# Fitting a nanobody to a bacterial lysozyme inhibitor

The site on this target, a bacterial protein with a C-type lysozyme inhibitor domain, poses a mixed chemical problem. Its strands offer hydrophobic side chains among acidic and basic ones, and the loops around them add more polar groups. A binder has to cover the greasy surface while finding partners for the charges it buries.

Target sequence: MKKFLVSSLAAFAAVAMLSGCHAHKSESANKAQITKSEAEVIKFTGVNDPKYVVRLSSTDKFNTAVLEDSKGHKINLKNAVTASGVRLANDDIGTEITFKRGEGILNLAKGGEDIFLRYDE

Starting nanobody (VHH): QVQLVEYGGGSVQAGGYLRLSCVASGSSSSFYKMGWYRQAPGKERELVASINFFRDAEYADSVKGRFTISRDNAKNTVYLQMNSLKPEDTAVYYCAARPSRSSLPYYWGQGTQVTVSS

Predicted complex (target, then binder):
């Protein structure tokens, strides 16, 4: 039985974003806007453990994102419904992060502990 | 052991102000929701105001525009600024904290008396 570590994320994300962005934007007023896709990164630190670091990166304005933490987790997330702020989730493993106004809450697994975070807006 | 301790209660003339604070201590340093409840003699305990970790606040209709809840997440402290106090605000005020979005129960402080004389 083969283990699936989804290491194909970077390849798929890069190709999809280049194709989608180019096709969607190039109608009339803006001549071939060649936009270098750069990651937006939010760095969080643990409220209860300042050595705990989370980096949340996205190249599509947080429609999707990659979460990496200082304990070796790397998790793909998608934008998800929320009443307030921004919520990103991975429904397969139950990871979710919600953030607003310099505060964040991370759950690494369904039913897991709330990990309180802060970031600079 | 989570402990909530209220400060800032006391007596004041109608139209005056008080500021309550509640400091949470114990093994957990942050809480998803903190709030203030009050109980007057012969009445049921009622919500006054609550605030979540993202600082979204909710207020009882009877205190909207007069009371302001805030929190300092670094200090595990919640505040209640009470302006334009009325005699009907007289009660024991209790701090409450809920540790996570998915967990129950609330933790409670021992309460602090607020007395507003006309």
């Amino acid at each position: 039985m083969k283990k699936f570590l989804v290491s194909s994320l970077a390849a798929f994300a890069a190709v999809a974003m280049l194709s989608g962005c180019h096709a969607h934007k190039s109608e009339s007023a803006n001549k071939a806007q060649i936009t270098k896709s750069e990651a937006e990164v939010i760095k969080f630190t643990g409220v209860n453990d300042p050595k705990y670091v989370v980096r949340l990166s996205s190249t599509d304005k947080f429609n999707t994102a990659v979460l990496e933490d200082s304990k070796g987790h790397k998790i793909n997330l998608k934008n998800a419904v929320t009443a307030s702020g921004v919520r990103l989730a991975n429904d397969d493993i139950g990871t979710e992060i919600t953030f607003k106004r310099g505060e964040g809450i991370l759950n690494l697994a369904k039913g897991g502990e709330d990990i309180f975070l802060r970031y600079d807006e | 052991q989570v402990q909530l301790v209220e400060y800032g209660g006391g007596s004041v003339q109608a139209g005056g102000y008080l500021r309550l604070s509640c400091v949470a201590s114990g093994s957990s340093s942050s809480f998803y929701k903190m709030g203030w409840y009050r109980q007057a003699p012969g009445k049921e305990r009622e919500l006054v105001a609550s605030i979540n970790f993202f600082r979204d606040a909710e207020y009882a209709d009877s205190v909207k525009g007069r009371f302001t809840i805030s929190r300092d997440n670094a200090k595990n402290t919640v505040y209640l600024q009470m302006n334009s106090l009325k005699p009907e605000d007289t009660a024991v005020y209790y701090c409450a904290a809920r540790p996570s979005r998915s967990s129950l129960p609330y933790y409670w402080g021992q309460g602090t008396q607020v007395t507003v004389s006309s």

Residues are numbered sequentially along each chain, with no antibody scheme. All structures and binding effects here are computed rather than measured, and may be mistaken. Each trial mutates the running best, initially the starting nanobody, and is compared with it.

## Trial 1

Q: Give me a call on Arg101Asp in CDR3: keep, cut, or indifferent?

A: Indifferent; predicted binding is about flat, and the starting design stays. The binder's arginine forms a salt bridge with target Glu96, hydrogen bonds to Thr98, Asn107 and Asp114, and packs against Ile105. Aspartate makes no lasting contact. The contacts do not explain why losing so much costs so little.

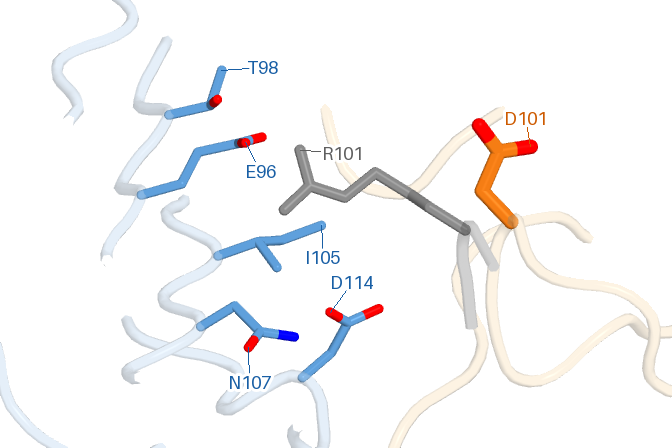
Arg101Asp near target Glu96, Thr98, Ile105, Asn107 and Asp114, with the old side chain gray, the new one orange and the target's residues blue. In every panel, a dashed line is a polar contact in that particular model; only those that persist from model to model count as bonds in the text.

## Trial 2

Q: Could Arg101Ser with Ser102Arg, both in CDR3, cost the binder some of its grip?

A: No, the predicted grip tightens, and this becomes the running best. Ser101 retains the backbone hydrogen bond to target Asp114 and adds a second bond to it. Position 102, previously unengaged, takes over the Glu96 salt bridge and lies against Asn107. Moving the arginine along may let the loop serve both acids better, though neither mutation is tested alone.

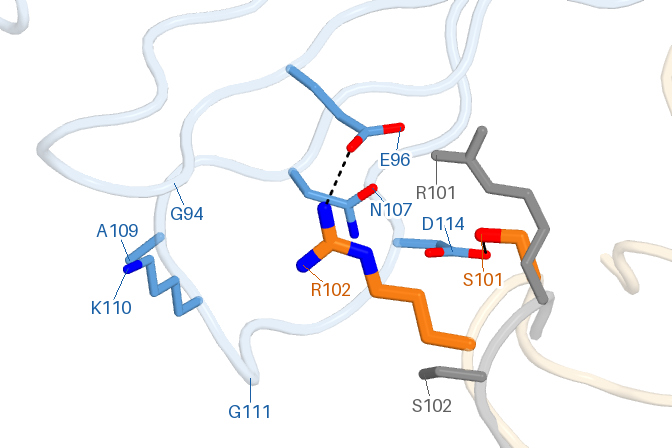
Arg101Ser and Ser102Arg with target Glu96, Asn107 and Asp114.

## Trial 3

Q: Ser30Gln in CDR1 with Phe54Thr in CDR2: keep or toss, binding-wise?

A: Toss; predicted binding worsens sharply, and no reliable bound structure emerges. Ser30 rests on target Phe116 and bonds through its backbone to Asn48. Phe54 covers target Thr98, Phe99, Lys100, Glu103, Gly104 and Ile105. Threonine is probably too small to replace that ring, but the glutamine may share the blame.

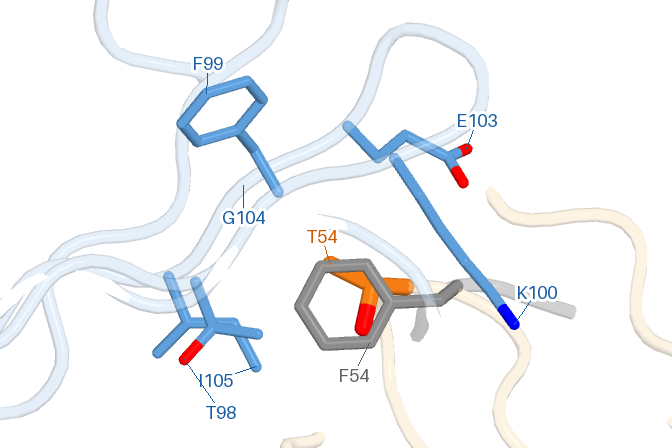
Phe54Thr with target Thr98, Phe99, Lys100, Glu103, Gly104 and Ile105.

## Trial 4

Q: Do Asp56Trp in CDR2 and Pro99Trp in CDR3 make this a weaker binder?

A: Yes, far weaker in the prediction, with no dependable placement on the target. Asp56 forms salt bridges with target Lys100 and Arg101, while Pro99 only grazes Asp114 and Phe116. Lost charge pairing, added bulk or a reshaped CDR3 could each be responsible.

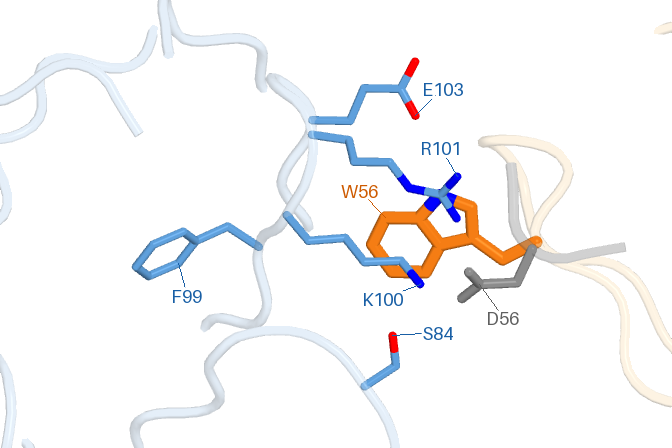
Asp56Trp with target Ser84, Lys100 and Arg101.

## Trial 5

Q: If we swap in Ser30Phe in CDR1, does the binder hold on any differently?

A: Yes, it is predicted to lose some hold, so serine stays. The ring packs against target Val47, Asn48 and Phe116, but the backbone hydrogen bond to Asn48 disappears. Extra hydrophobic contact apparently fails to make up for the fit of a small polar residue.

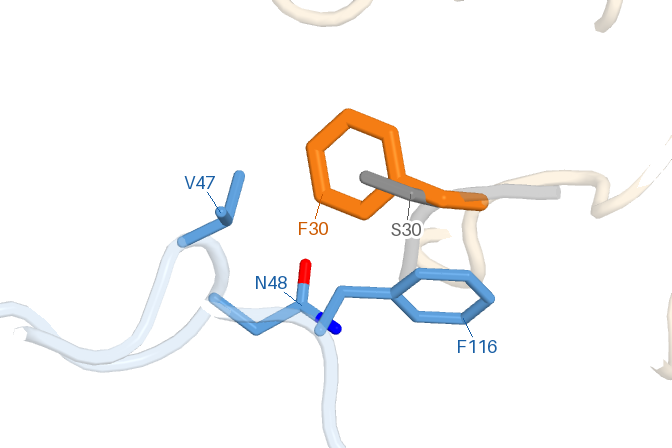
Ser30Phe with target Val47, Asn48 and Phe116.

## Trial 6

Q: What is the call on Ser30Gln in CDR1 with Phe53Gly in CDR2: keep, cut, or indifferent?

A: Cut; predicted binding falls steeply, and the binding arrangement becomes uncertain. Phe53 lies against target Glu103, Ile105 and Phe116, and glycine has no side chain to cover them. Ser30 also touches Phe116, so both mutations may disturb one patch, and their effects cannot be separated.

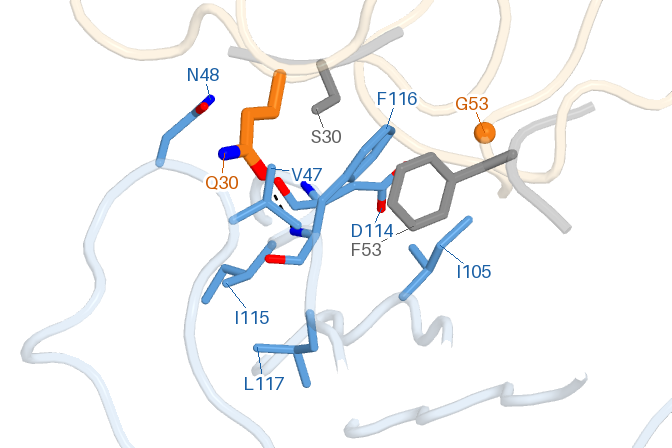
Phe53Gly and Ser30Gln with target Val47, Asn48, Ile105 and Phe116.

## Trial 7

Q: Could Phe53Val alone loosen the binder's grip on the target?

A: Yes, the predicted grip loosens greatly, leaving no credible complex, and phenylalanine stays. Valine is still hydrophobic, so greasiness alone seems insufficient here. Spanning target Glu103, Ile105 and Phe116 probably takes the reach and flat face of a ring, which glycine also lacks.

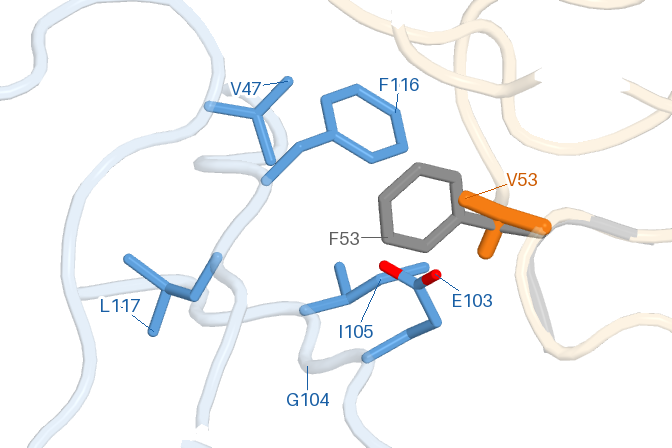
Phe53Val laid onto the earlier design's pose, with target Glu103, Ile105 and Phe116.

## Trial 8

Q: Asp56Val in CDR2: keep or toss?

A: Toss; computed binding is much worse, and the nanobody finds no convincing position. Valine cannot form the salt bridges that aspartate makes with target Lys100 and Arg101. With position 56 changed alone, the likely lesson is that this basic pair needs an acidic partner.

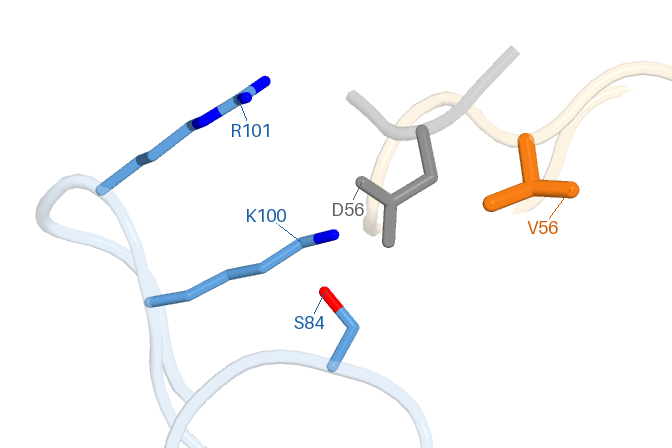
Asp56Val with target Ser84, Lys100 and Arg101.

## Trial 9

Q: Do Ser100Gln and Tyr106Leu, both in CDR3, make this a weaker binder?

A: No, a stronger one by prediction, and both carry forward. Ser100 only brushes target Asp114, whereas the longer glutamine packs against Glu113 and Asp114 and hydrogen bonds to the Asp114 backbone. Position 106 makes no lasting contact either way. Glutamine's reach is the visible explanation, but an indirect effect of leucine remains possible.

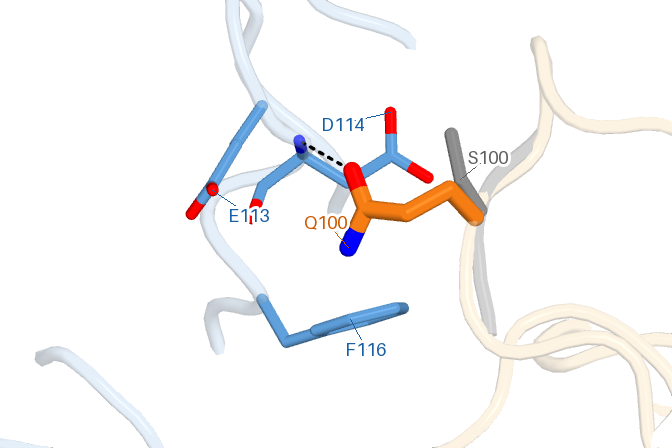
Ser100Gln with target Glu113, Asp114 and Phe116.

## Trial 10

Q: If we swap in Ser28Ile and Ser29Phe in CDR1, does the binder hold on any differently?

A: Yes, its predicted hold drops drastically, with no trustworthy bound model, so both are discarded. Each serine only skims target Asn48, so little direct contact is at stake. Two bulky hydrophobic residues may crowd this polar edge or change the loop's shape.

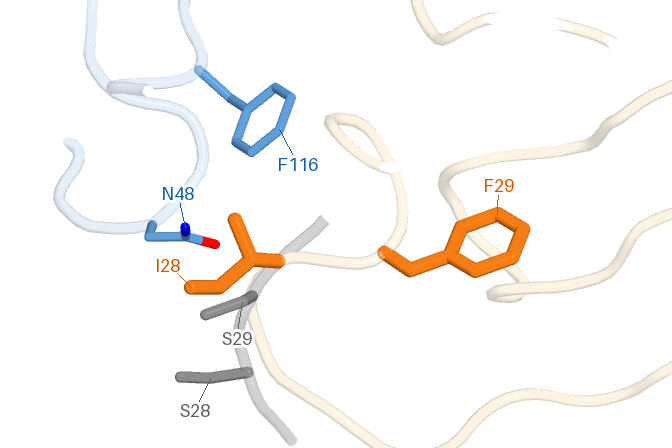
Ser28Ile and Ser29Phe laid onto the earlier design's pose, with target Asn48 and Phe116.

## Trial 11

Q: Give me a call on Ser28Gly in CDR1: keep, cut, or indifferent?

A: Cut; predicted binding worsens greatly. Serine and glycine both graze target Asn48, so the contacts do not explain the loss. One possibility is that serine supports a CDR1 shape that other residues do not.

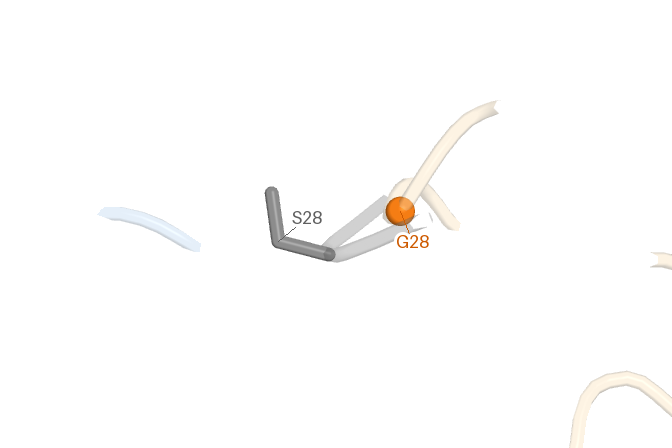
Ser28Gly, with no target residue close enough to be drawn.

## Trial 12

Q: Could Ser29Pro in CDR1 with Asp56Asn in CDR2 cost the binder some grip?

A: Yes, a great deal in the prediction, and no reliable complex remains, so neither is kept. Asp56 hydrogen bonds to target Ser84 and pairs with Lys100 and Arg101. Asparagine has its size but lacks its charge. That fits the need for an acid, although proline could also distort CDR1 beside target Asn48.

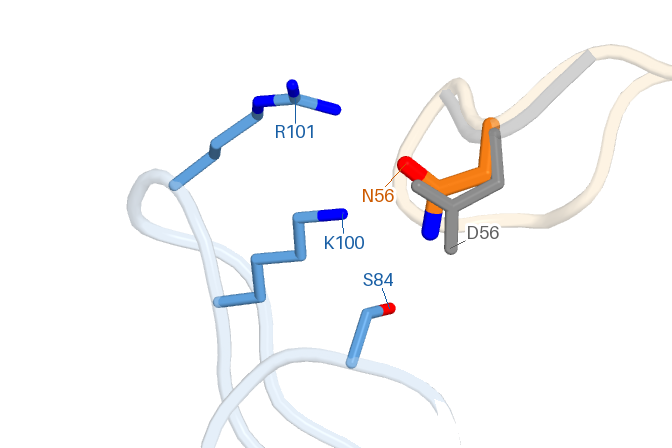
Asp56Asn laid onto the earlier design's pose, with target Ser84, Lys100 and Arg101.

## Trial 13

Q: Ser30Ala in CDR1: keep or toss, binding-wise?

A: Toss; predicted binding worsens. Alanine loses serine's contact with target Phe116, while binder Ser28 moves in to touch Phe116 and bond to Asn48. In CDR3, Gln100 trades its packing on target Glu113 and Asp114 and its bond to the Asp114 backbone for a different bond to Asp114. Since both alanine and phenylalanine fare worse, serine's hydroxyl may help seat the loop.

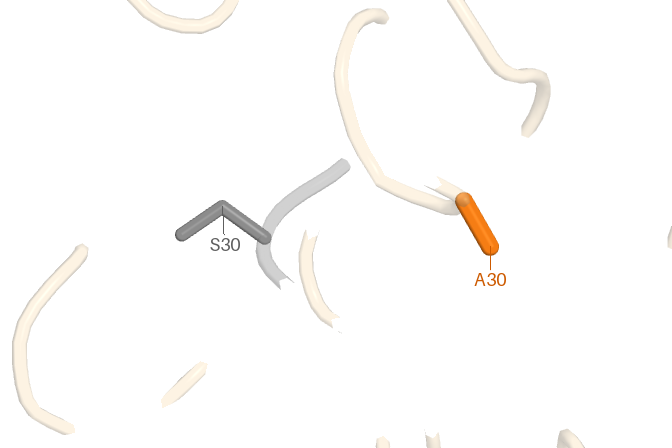
Ser30Ala with the old binder laid onto the new pose and no target residue close enough to be drawn.

## Trial 14

Q: Does Pro105Tyr in CDR3 make this a weaker binder?

A: No, it is predicted to be stronger, and it becomes the running best. Neither residue makes lasting contact with the target, but binder Arg102 gains a hydrogen bond to the backbone of target Ala109. Replacing the rigid proline may let CDR3 present that arginine better.

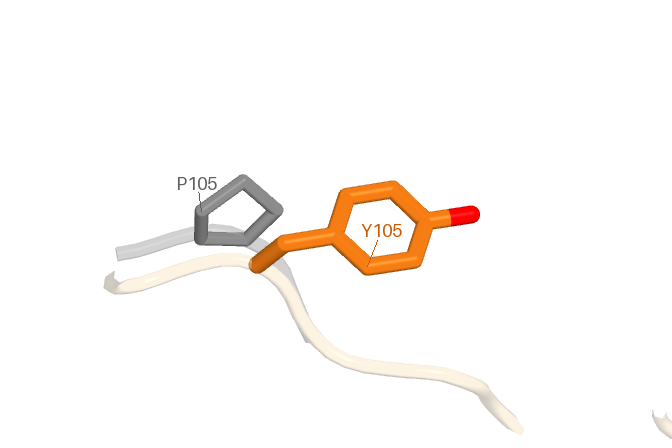
Pro105Tyr, with no target residue close enough to be drawn.

## Trial 15

Q: If we swap in Ser29Val in CDR1, does the binder hold on any differently?

A: Yes, it loses much of its predicted hold, so serine stays. In the running best, Ser29 hydrogen bonds to target Asn48, and valine loses that contact. Binder Phe31 now meets target Val47 and Phe116, and Arg102 bonds to the Gly94 backbone. However, binder Ser30 leaves Phe116, Tyr32 leaves Ile105, and Asp56 loses its salt bridge to target Arg101. The serine's hydroxyl may help keep the wider interface aligned.

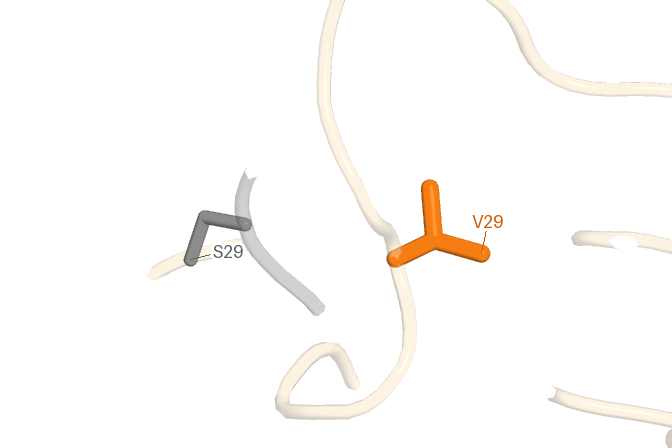
Ser29Val with the old binder laid onto the new pose and no target residue close enough to be drawn.

## Trial 16

Q: What is the call on Tyr32Met in CDR1 with Ser101Tyr in CDR3: keep, cut, or indifferent?

A: Cut; predicted binding is far worse, and the bound arrangement is unresolved. Tyr32 packs against target Ile105, and Ser101 makes two hydrogen bonds to Asp114. Flexible methionine may cover Ile105 poorly, or tyrosine may fit badly beside Asp114; this trial cannot say which.

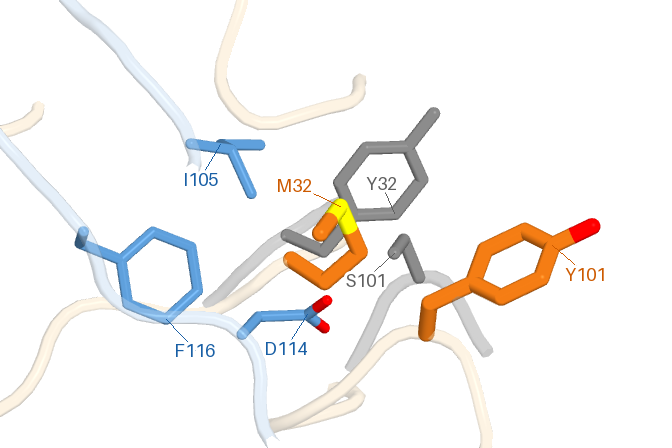
Tyr32Met and Ser101Tyr with target Ile105, Asp114 and Phe116.

## Trial 17

Q: Could Asp56Tyr in CDR2 with Pro99Asn in CDR3 loosen the grip?

A: Yes, the modelled grip loosens severely, with no dependable complex, and both are dropped. Like every replacement tried at position 56, tyrosine removes the charge facing target Lys100 and Arg101. Losing Pro99 may matter too, despite its faint contact with target Asp114 and Phe116.

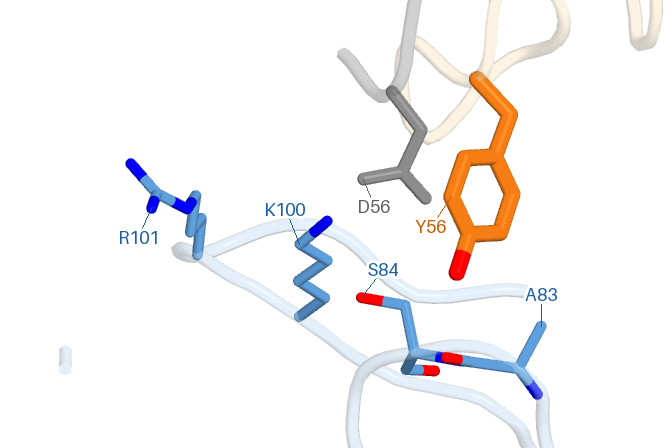
Asp56Tyr with target Ser84, Lys100 and Arg101.

## Trial 18

Q: Phe54Lys with Arg55Tyr, both in CDR2: keep or toss?

A: Toss; predicted binding deteriorates sharply, and no convincing placement is found. Phe54 covers the target strands around Phe99 and Ile105, and both it and Arg55 hydrogen bond to the backbone of target Arg101. Lysine removes the ring and brings positive charge near target Lys100, a plausible cause, though the tyrosine may contribute.

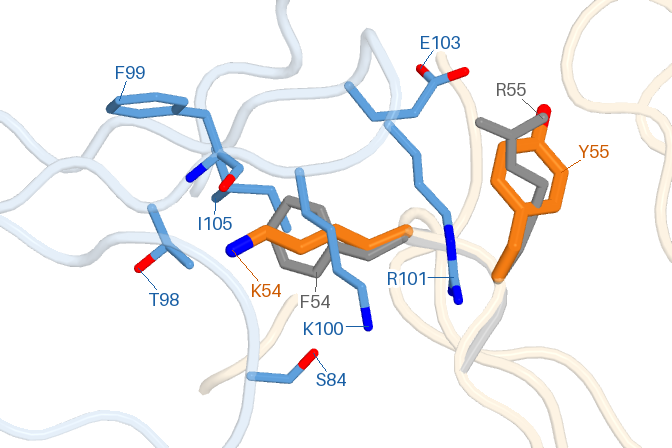
Phe54Lys and Arg55Tyr laid onto the earlier design's pose, with target Thr98, Phe99, Lys100, Arg101, Glu103 and Ile105.

## What this target wants

The best design overall comes from trial 14 and carries Ser100Gln, Arg101Ser, Ser102Arg, Pro105Tyr and Tyr106Leu, all in CDR3. It is predicted to bind far better than the start, with moderate confidence in the modelled interface.

Final nanobody: QVQLVEYGGGSVQAGGYLRLSCVASGSSSSFYKMGWYRQAPGKERELVASINFFRDAEYADSVKGRFTISRDNAKNTVYLQMNSLKPEDTAVYYCAARPQSRSLYLYWGQGTQVTVSS

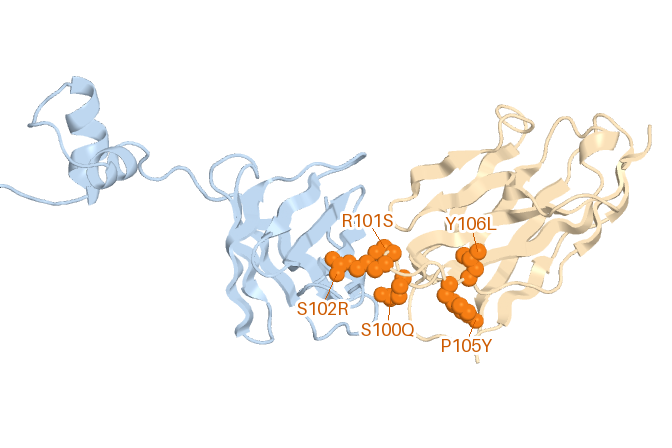
The whole final complex, with the target pale blue, the binder pale orange and side chains that differ from the start as orange spheres.

The predictions favor an aromatic center with an acid beside it. Binder Phe53 and Phe54, joined by Tyr32, cover the target surface around Ile105, while Asp56 pairs with target Lys100 and Arg101. Single mutations support Phe53 and Asp56; Phe54 and Tyr32 change only alongside other residues, so their case is less certain. Binder Arg55 and framework Asn73 add hydrogen bonds whose worth is not isolated.

Near target Asn48 and Phe116, the predictions favor serines at binder positions 28 to 30, however light their contacts look. In CDR3 they favor polar Gln100 and Ser101 against target Asp114, Arg102 against Glu96, and tyrosine over proline at 105, which appears to act indirectly.

The changes to avoid, by these predictions, are shrinking the CDR2 rings, removing the charge at 56, and replacing the CDR1 serines with hydrophobic residues or, at 28, glycine.